The target is an HD domain protein from Oscillospiraceae.

Target sequence: MDELTKAYFFAQKAHLGQVDKGGNDYFLHPLAVSGKVKEIPLKVIALLHDVIEDTIFTADDLKSVGFSERTILAVMALSRKGDESYDDYLLRLSTNQDAVIVKIADLEHNADLSRISAPTQKDFARTQKYRAKLCFLKKIQKSV

Starting nanobody, numbered sequentially along the chain: EVQLVESGGGLVQAGGSLRLSCVASGITVRDALLAWYRQPPGNERDWVATISRRRILYADSVKGRFTVSRDNAKNTLYLQMNSLEPEDTATYYCWDINDDIWGQGTLVTVSS

The predicted pose of the binder on its target:
């Protein structure tokens, strides 16, 4: 089984029973993020990017399944630690180029106001903050 | 209202040192996500460094020569620039990334 197919089914199983705020299958989020990146290794990372953060599975579980070291290191970089501020997390993941590319895709998906019916002032403010973080990450991506 | 004011720019000879300050109001420098950028004459703004509460990240072009620090009591971000080269000539800006607020900039000129 190739790594992409393995990542698809592992992430689907790992997120089984989770829902987003709209009641939709949570797995649709990592699937959408995977669709925003082109290269197969990045699609694998995107599918798995919330597995460590949002499920009971660990980096050791990913290793036992046979995911590459490249994949595991990027997913770990994308996984926010329990005592870590979002800004510290963002700077930490910025040292992993695969993580940066996937995080840009993640933020672009989350910042897409066209997905929100009747956006509120709170929605615009949140999206503005995401856009500032996107600008920073895109500049980092170009510099490395 | 967030405001950022850079100072400390000036003329310095190649090989010299300079320290820039960015005084903040409306945010707490200890906890903010702040960056230094520079704009060489006639060019785009280039990233220099970014600081968060626990982490600092530098552009490769300045690593080892420039140091970011802060004084939380003065709510001030610093950029210590050592071993300056003519290519470091630029207007230097601080940026509050989360609020998308820029300072007005301070000009650094490095002469040969």
């Amino acid at each position: 089984m190739d790594e992409l197919t393995k990542a698809y089914f592992f992430a689907q199983k790992a997120h089984l029973g989770q829902v987003d705020k709209g009641g939709n299958d949570y797995f649709l989020h990592p699937l959408a993020v995977s669709g925003k990146v082109k290269e197969i290794p990045l699609k694998v990372i995107a599918l798995l990017h919330d597995v460590i953060e949002d499920t009971i599975f660990t980096a050791d579980d990913l290793k036992s399944v046979g995911f590459s070291e490249r994949t595991i290191l990027a997913v770990m970089a994308l996984s926010r630690k329990g005592d870590e501020s979002y800004d510290d997390y963002l700077l930490r993941l910025s040292t992993n180029q695969d993580a940066v590319i996937v995080k840009i895709a993640d933020l672009e998906h989350n910042a897409d106001l066209s997905r929100i019916s009747a956006p509120t002032q709170k929605d615009f403010a949140r999206t503005q903050k995401y856009r500032a973080k996107l600008c920073f990450l895109k500049k980092i991506q170009k510099s490395v | 209202e967030v405001q950022l004011v850079e100072s400390g720019g000036g003329l310095v000879q190649a090989g010299g040192s300079l320290r820039l300050s960015c005084v903040a109001s409306g945010i707490t420098v200890r906890d903010a996500l702040l960056a230094w950028y520079r704009q060489p004459p006639g060019n785009e703004r280039d990233w220099v460094a970014t600081i968060s509460r626990r982490r600092i990240l530098y552009a490769d072009s300045v690593k080892g020569r420039f140091t970011v620090s802060r004084d939380n009591a003065k709510n001030t971000l610093y950029l210590q620039m050592n071993s300056l080269e003519p290519e470091d000539t630029a207007t230097y800006y601080c940026w509050d990334i989360n609020d998308d607020i820029w300072g007005q900039g301070t000009l650094v000129t490095v002469s040969s």

All structures and effects described here are model predictions, and none has been measured in the laboratory.

## Variant 1: position 54

The first mutation was R to M at position 54, in the binder's CDR2. R54 lay against the target's helical residue D88 and hydrogen-bonded to it through the backbone. The variant came out ahead in the prediction and became the baseline. M54 kept both interactions, while the binder's framework residue W47 gained contact with target S143. A positive charge was apparently unnecessary here, although the local contacts did not explain the gain.

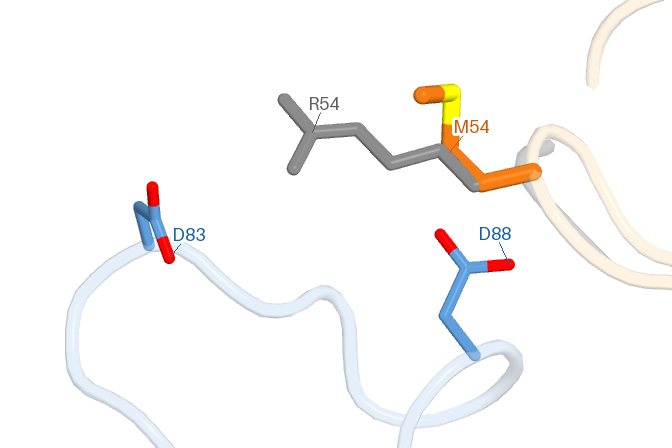
R to M at position 54 near target D83 and D88, with the old side chain gray, the new one orange and target residues blue. Dashes in these pictures mark polar contacts in a single prediction; the text follows the consensus of the predictions, so the two can differ.

## Variant 2: position 55

R55 of CDR2 formed a salt bridge with target E84, hydrogen-bonded to the backbone of D88 and rested on D88, L91 and the like-charged R92. With R to K at position 55, computed binding went down sharply, and the mutation was dropped. The variant could not be placed reliably on the target. Lysine probably retained the repulsion from R92 while lacking arginine's broad, flat end for packing and hydrogen bonding.

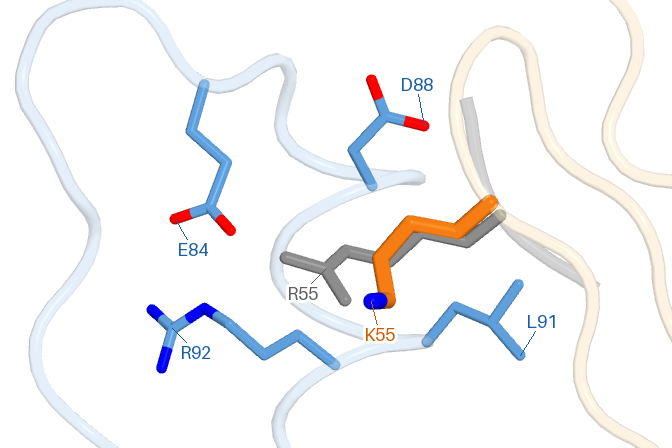
R to K at position 55, with target E84, D88, L91 and R92.

## Variant 3: position 97

In CDR3, I to Y at position 97 replaced a side chain that touched target F136. This variant was expected to be a much weaker binder and was set aside. No dependable binding arrangement emerged, perhaps because the space beside F136 could not hold a long aromatic side chain.

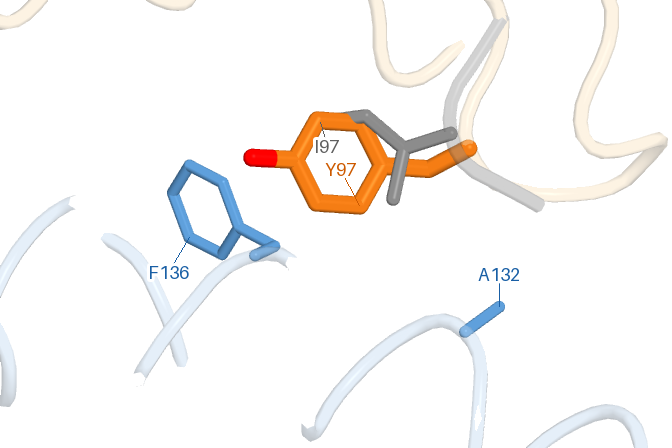
I to Y at position 97, overlaid on the baseline pose near target A132 and F136.

## Variant 4: position 52

S52 of CDR2 sat against target D87 and D88 and hydrogen-bonded to the latter. Changing S to L at position 52 was predicted to diminish binding greatly, so serine stayed. The modelled complex was too uncertain to interpret. Leucine has no hydroxyl to offer D88, and its bulk may have crowded a close approach to the helix.

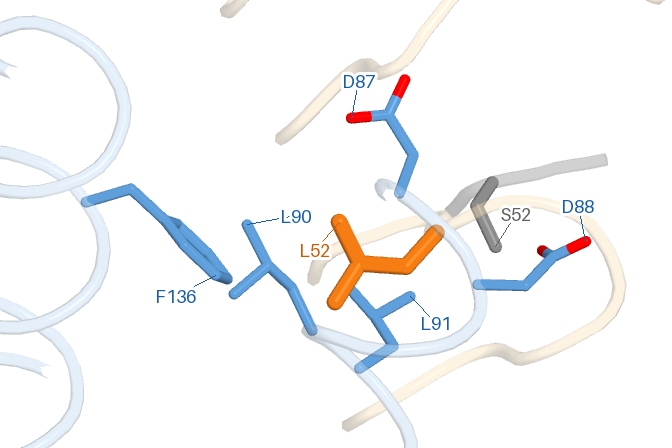
L in place of S at position 52, overlaid on the baseline pose near target D87, D88, L91 and F136.

## Variant 5: position 33

The next mutation, L to F at position 33, altered a CDR1 residue that leaned on target D87. Computed binding went up, and F33 joined M54 in the baseline. The ring kept the contact with D87 and also reached F136, while binder L57 settled against target L91. The larger aromatic side chain likely bridged the helical surfaces carrying D87 and F136, covering more nonpolar area.

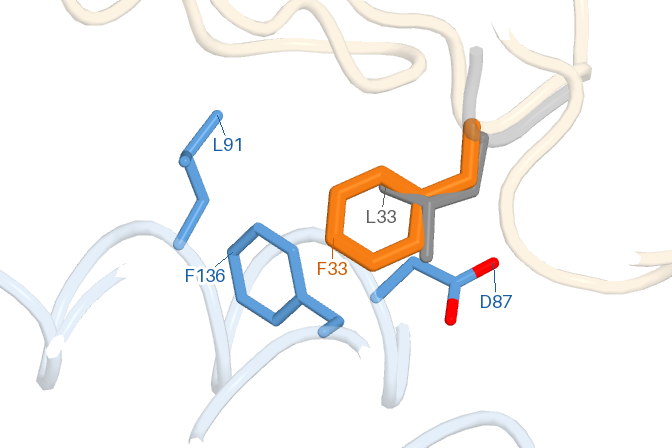
L to F at position 33, with target D87, L91 and F136.

## Variant 6: position 53

R53 of CDR2 hydrogen-bonded to target D88 through its backbone. The variant with R to Y at position 53 was inferior by the score and was not kept. Y53 made the same backbone bond, so the contacts gave no direct explanation. Losing a positive charge near the acidic D88 may have mattered.

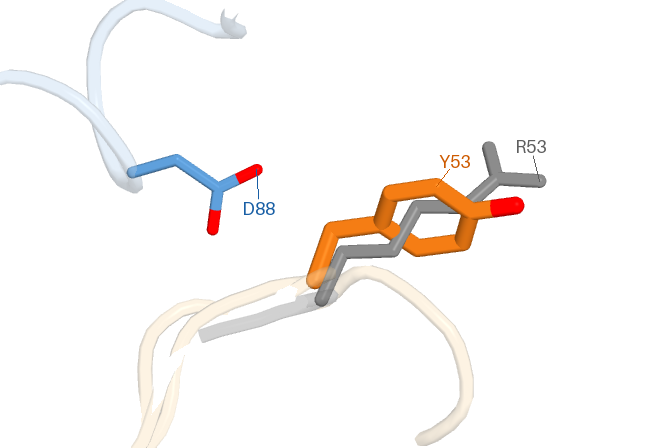
R to Y at position 53, with target D88.

## Variant 7: position 57

L to Y at position 57 changed the CDR2 residue lying on target L91 and T95. It came out behind in the prediction, leaving the baseline unchanged. Tyrosine touched the same residues and found no new partner. The cause was unclear, though leucine may have fitted this patch better than a rigid ring with a polar tip.

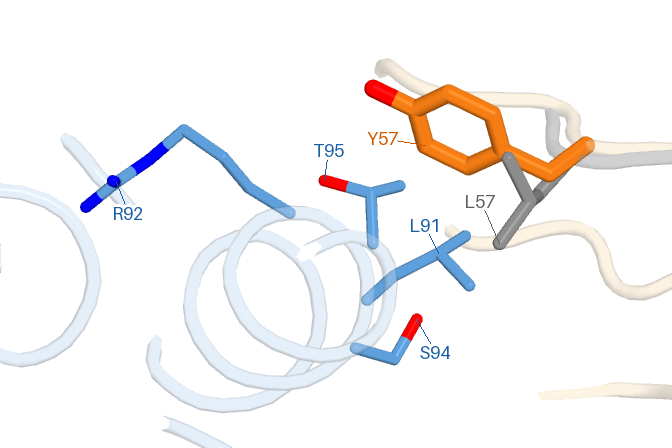
L to Y at position 57, with target L91, R92, S94 and T95.

## Variant 8: position 54

Binder M54 packed against target D88 and bonded to it through the backbone. The mutation M to H at position 54 was predicted to diminish binding, and methionine was retained. Histidine preserved both interactions and even added a hydrogen bond to D88. Such a bond must repay the cost of displacing water, which may be why neither polar residue, histidine or arginine, matched methionine.

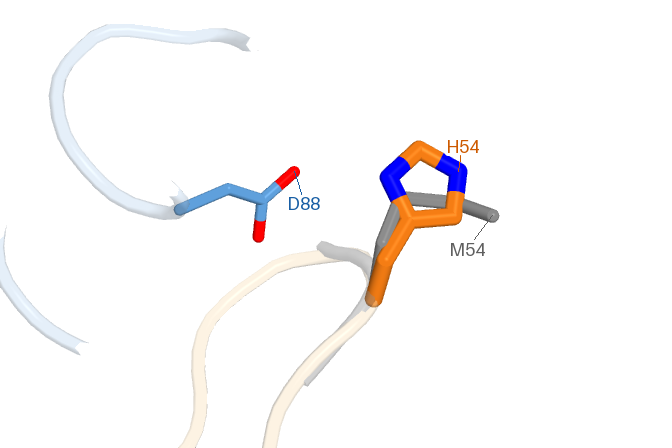
M to H at position 54, with target D88.

## Variant 9: position 50

T50 of CDR2 touched the target's hydrophobic L91 and F136. After the change of T to D at position 50, computed binding fell steeply and the variant was discarded. It had no well-defined position on the target. Burying a carboxylate between nonpolar side chains, with nothing to balance its charge, was the likely penalty.

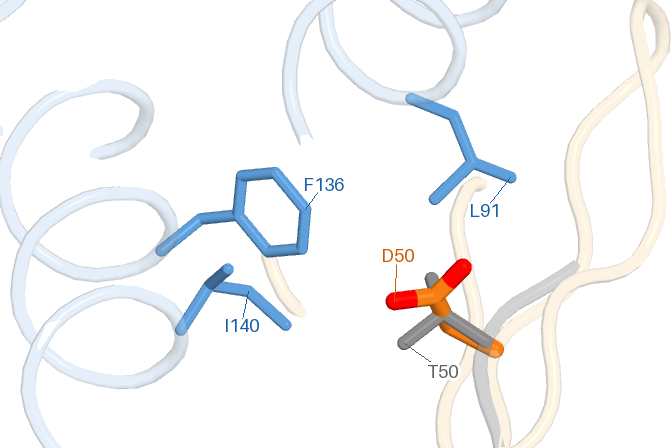
T to D at position 50, overlaid on the baseline pose near target L91, F136 and I140.

## Variant 10: position 33

F to N at position 33 removed the binder ring spanning target D87 and F136. The result was far inferior by the score, so F33 remained. The prediction did not settle on a credible complex. The order of phenylalanine, then leucine, then asparagine suggested that this site rewarded hydrophobic bulk.

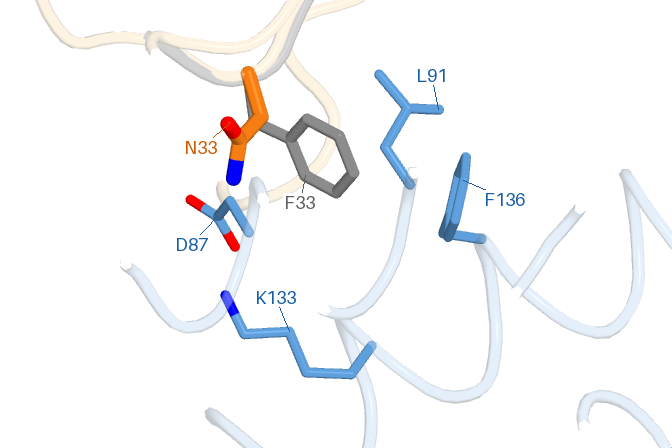
F to N at position 33, overlaid on the baseline pose near target D87, L91, K133 and F136.

## Variant 11: position 52

Binder S52, still hydrogen-bonded to target D88 and close against D87, was changed from S to Y at position 52. The variant came out far behind in the prediction and was rejected. As with leucine, its placement was unreliable. Tyrosine has a hydroxyl, but at the end of a ring that was probably too large to occupy serine's place.

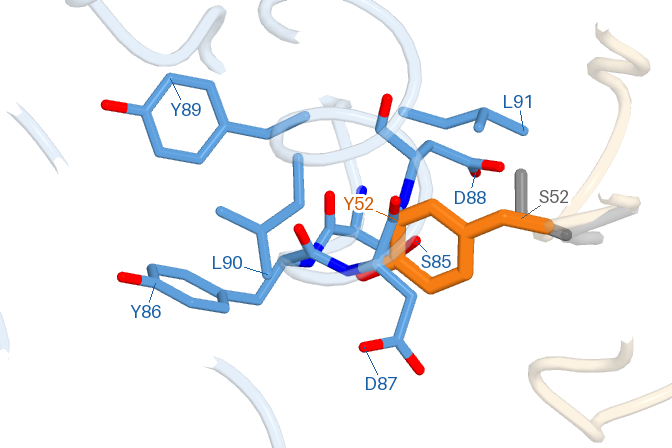
S to Y at position 52, overlaid on the baseline pose beside target residues S85 through L91.

## Variant 12: position 55

In the current baseline, binder R55 rested on target D88, L91 and R92. The mutation R to Y at position 55 was predicted to boost binding and was carried forward with F33 and M54. Tyrosine kept those contacts and both touched and hydrogen-bonded to E84 in the target's loop. Binder M54 also reached D83 and E84, while S52 lost contact with D87. A neutral ring probably supplied broad packing and a polar tip without putting positive charge beside R92.

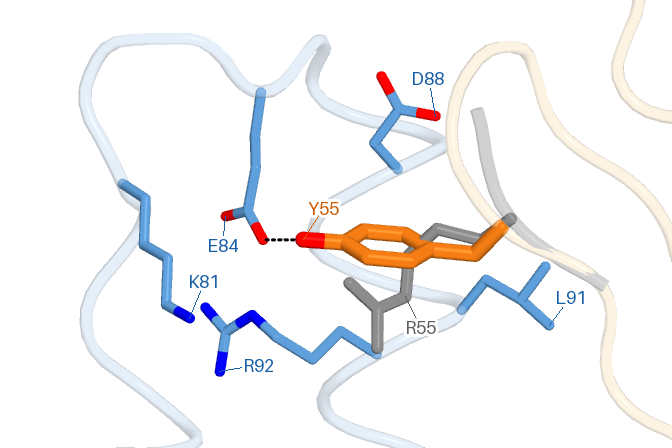
R to Y at position 55, with target K81, E84, D88, L91 and R92.

## Variant 13: position 99

D to N at position 99 neutralized a CDR3 residue that had no persistent contact with the target. Computed binding was essentially unchanged, and the baseline kept aspartate. N99 likewise found no lasting partner, consistent with a position outside the interface.

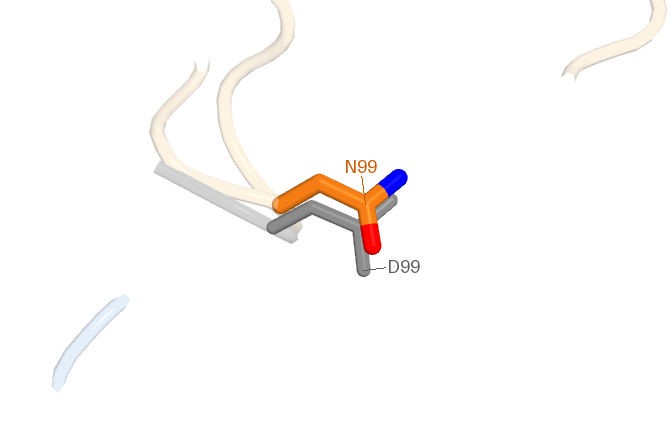
D to N at position 99, with no target residue near enough to show.

## Variant 14: position 52

The change of S to K at position 52 replaced the binder serine that touched and hydrogen-bonded to target D88. It was expected to give a far weaker binder and was not adopted. Again, no trustworthy complex resulted. Although lysine could in principle pair with aspartate, the losses with aliphatic, aromatic and charged replacements all pointed to a shortage of room.

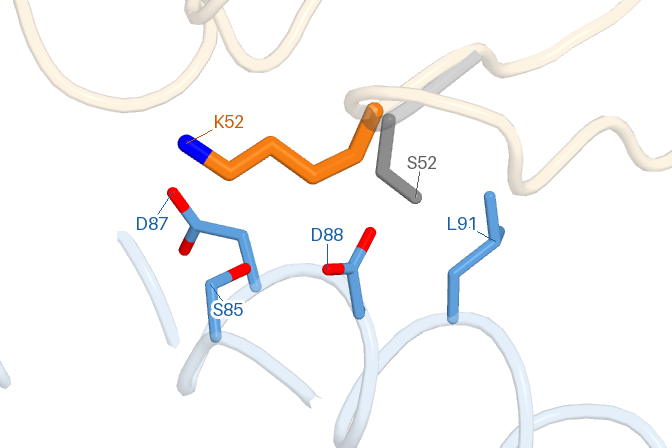
S to K at position 52, overlaid on the baseline pose near target S85, D87, D88 and L91.

## Variant 15: position 97

Binder I97, in contact with target F136, was changed from I to P at position 97. The two designs came out about level in the prediction, and isoleucine was kept. Proline still lay against F136. Taken with the tyrosine variant, this suggested that a compact nonpolar residue was sufficient here.

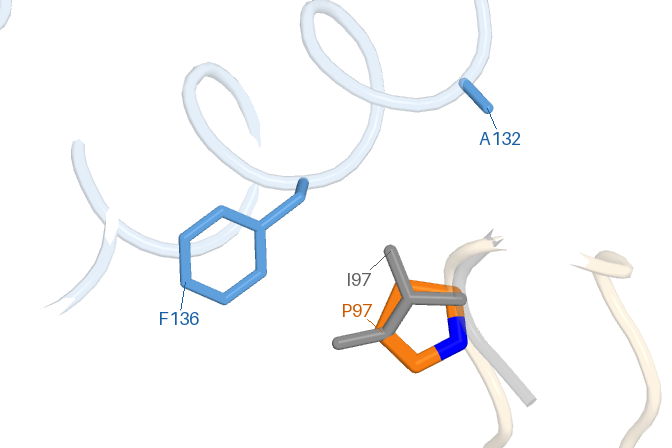
I to P at position 97, with target A132 and F136.

## Variant 16: position 55

Y to K at position 55 replaced the binder ring that bonded to target E84 and covered E84, D88, L91 and R92. Computed binding went down greatly, so tyrosine stayed. Lysine still touched D88, L91 and R92 but no longer engaged E84. Elsewhere in the binder, M54 lost D83 and E84 and F33 lost a contact with L91, while S52 regained D87. The weaker hold on the loop and the positive charge near R92 probably both contributed.

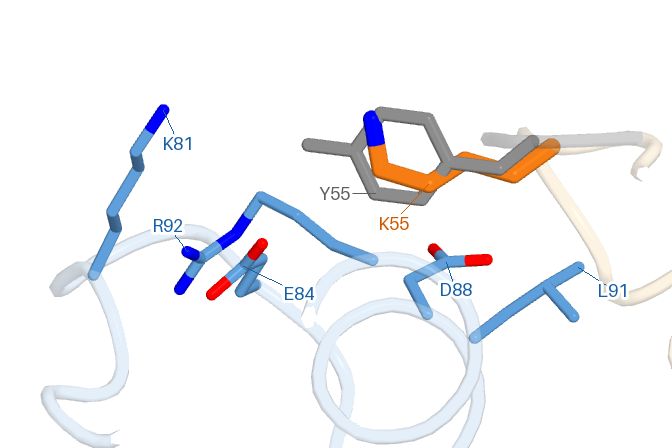
Y to K at position 55, with target K81, E84, D88, L91 and R92.

## Variant 17: position 98

N98 of CDR3 hydrogen-bonded to target D87 and K133. The variant with N to L at position 98 was expected to be a much weaker binder, and asparagine was retained. Leucine only grazed D87, A132 and K133. An amide can both donate and accept hydrogen bonds, which likely suited this acidic and basic pair as a hydrocarbon could not.

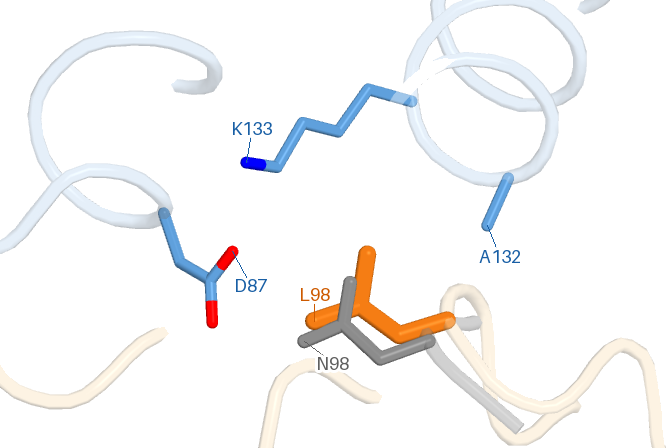
N to L at position 98, with target D87, A132 and K133.

## The resulting design

The best design was variant 12, combining L to F at position 33, R to M at position 54 and R to Y at position 55. It was far superior to the starting nanobody by the score, and its interface was predicted with confidence.

Final sequence: EVQLVESGGGLVQAGGSLRLSCVASGITVRDAFLAWYRQPPGNERDWVATISRMYILYADSVKGRFTVSRDNAKNTLYLQMNSLEPEDTATYYCWDINDDIWGQGTLVTVSS

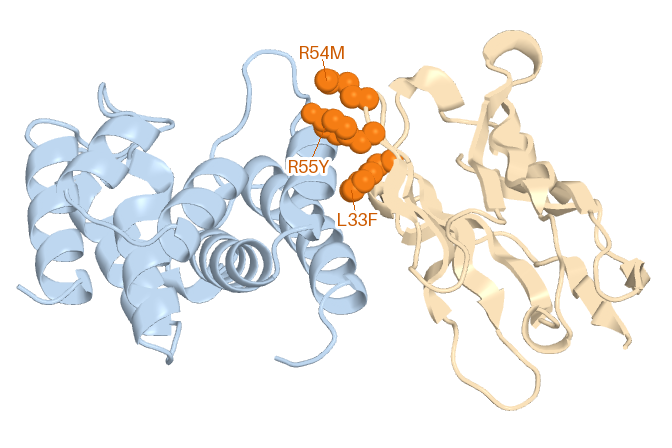
The final complex, with the target pale blue, the binder pale orange and the mutated side chains as orange spheres.

The predictions favored nonpolar cover for the target's L91 and F136. That meant an aromatic ring at binder position 33, an uncharged T50, leucine at 57 and a compact residue at 97. Binder W95, Y37 and W47 extended this surface over target C135, K139 and I140, but were never varied.

At the target's acidic patch, the predictions favored a small S52 bonded to D88, and R53, which formed a salt bridge with D88 in the final model. Methionine at 54 and tyrosine at 55 reached the loop at D83 and E84, while the amide of N98 linked D87 and K133.

The changes to avoid, by the same predictions, were bulk at binder position 52, tyrosine at 53, 57 or 97, negative charge at 50, lysine at 55, a small polar residue at 33 and loss of hydrogen bonding at 98. An added hydrogen bond, as with histidine at 54, did not by itself ensure better computed binding.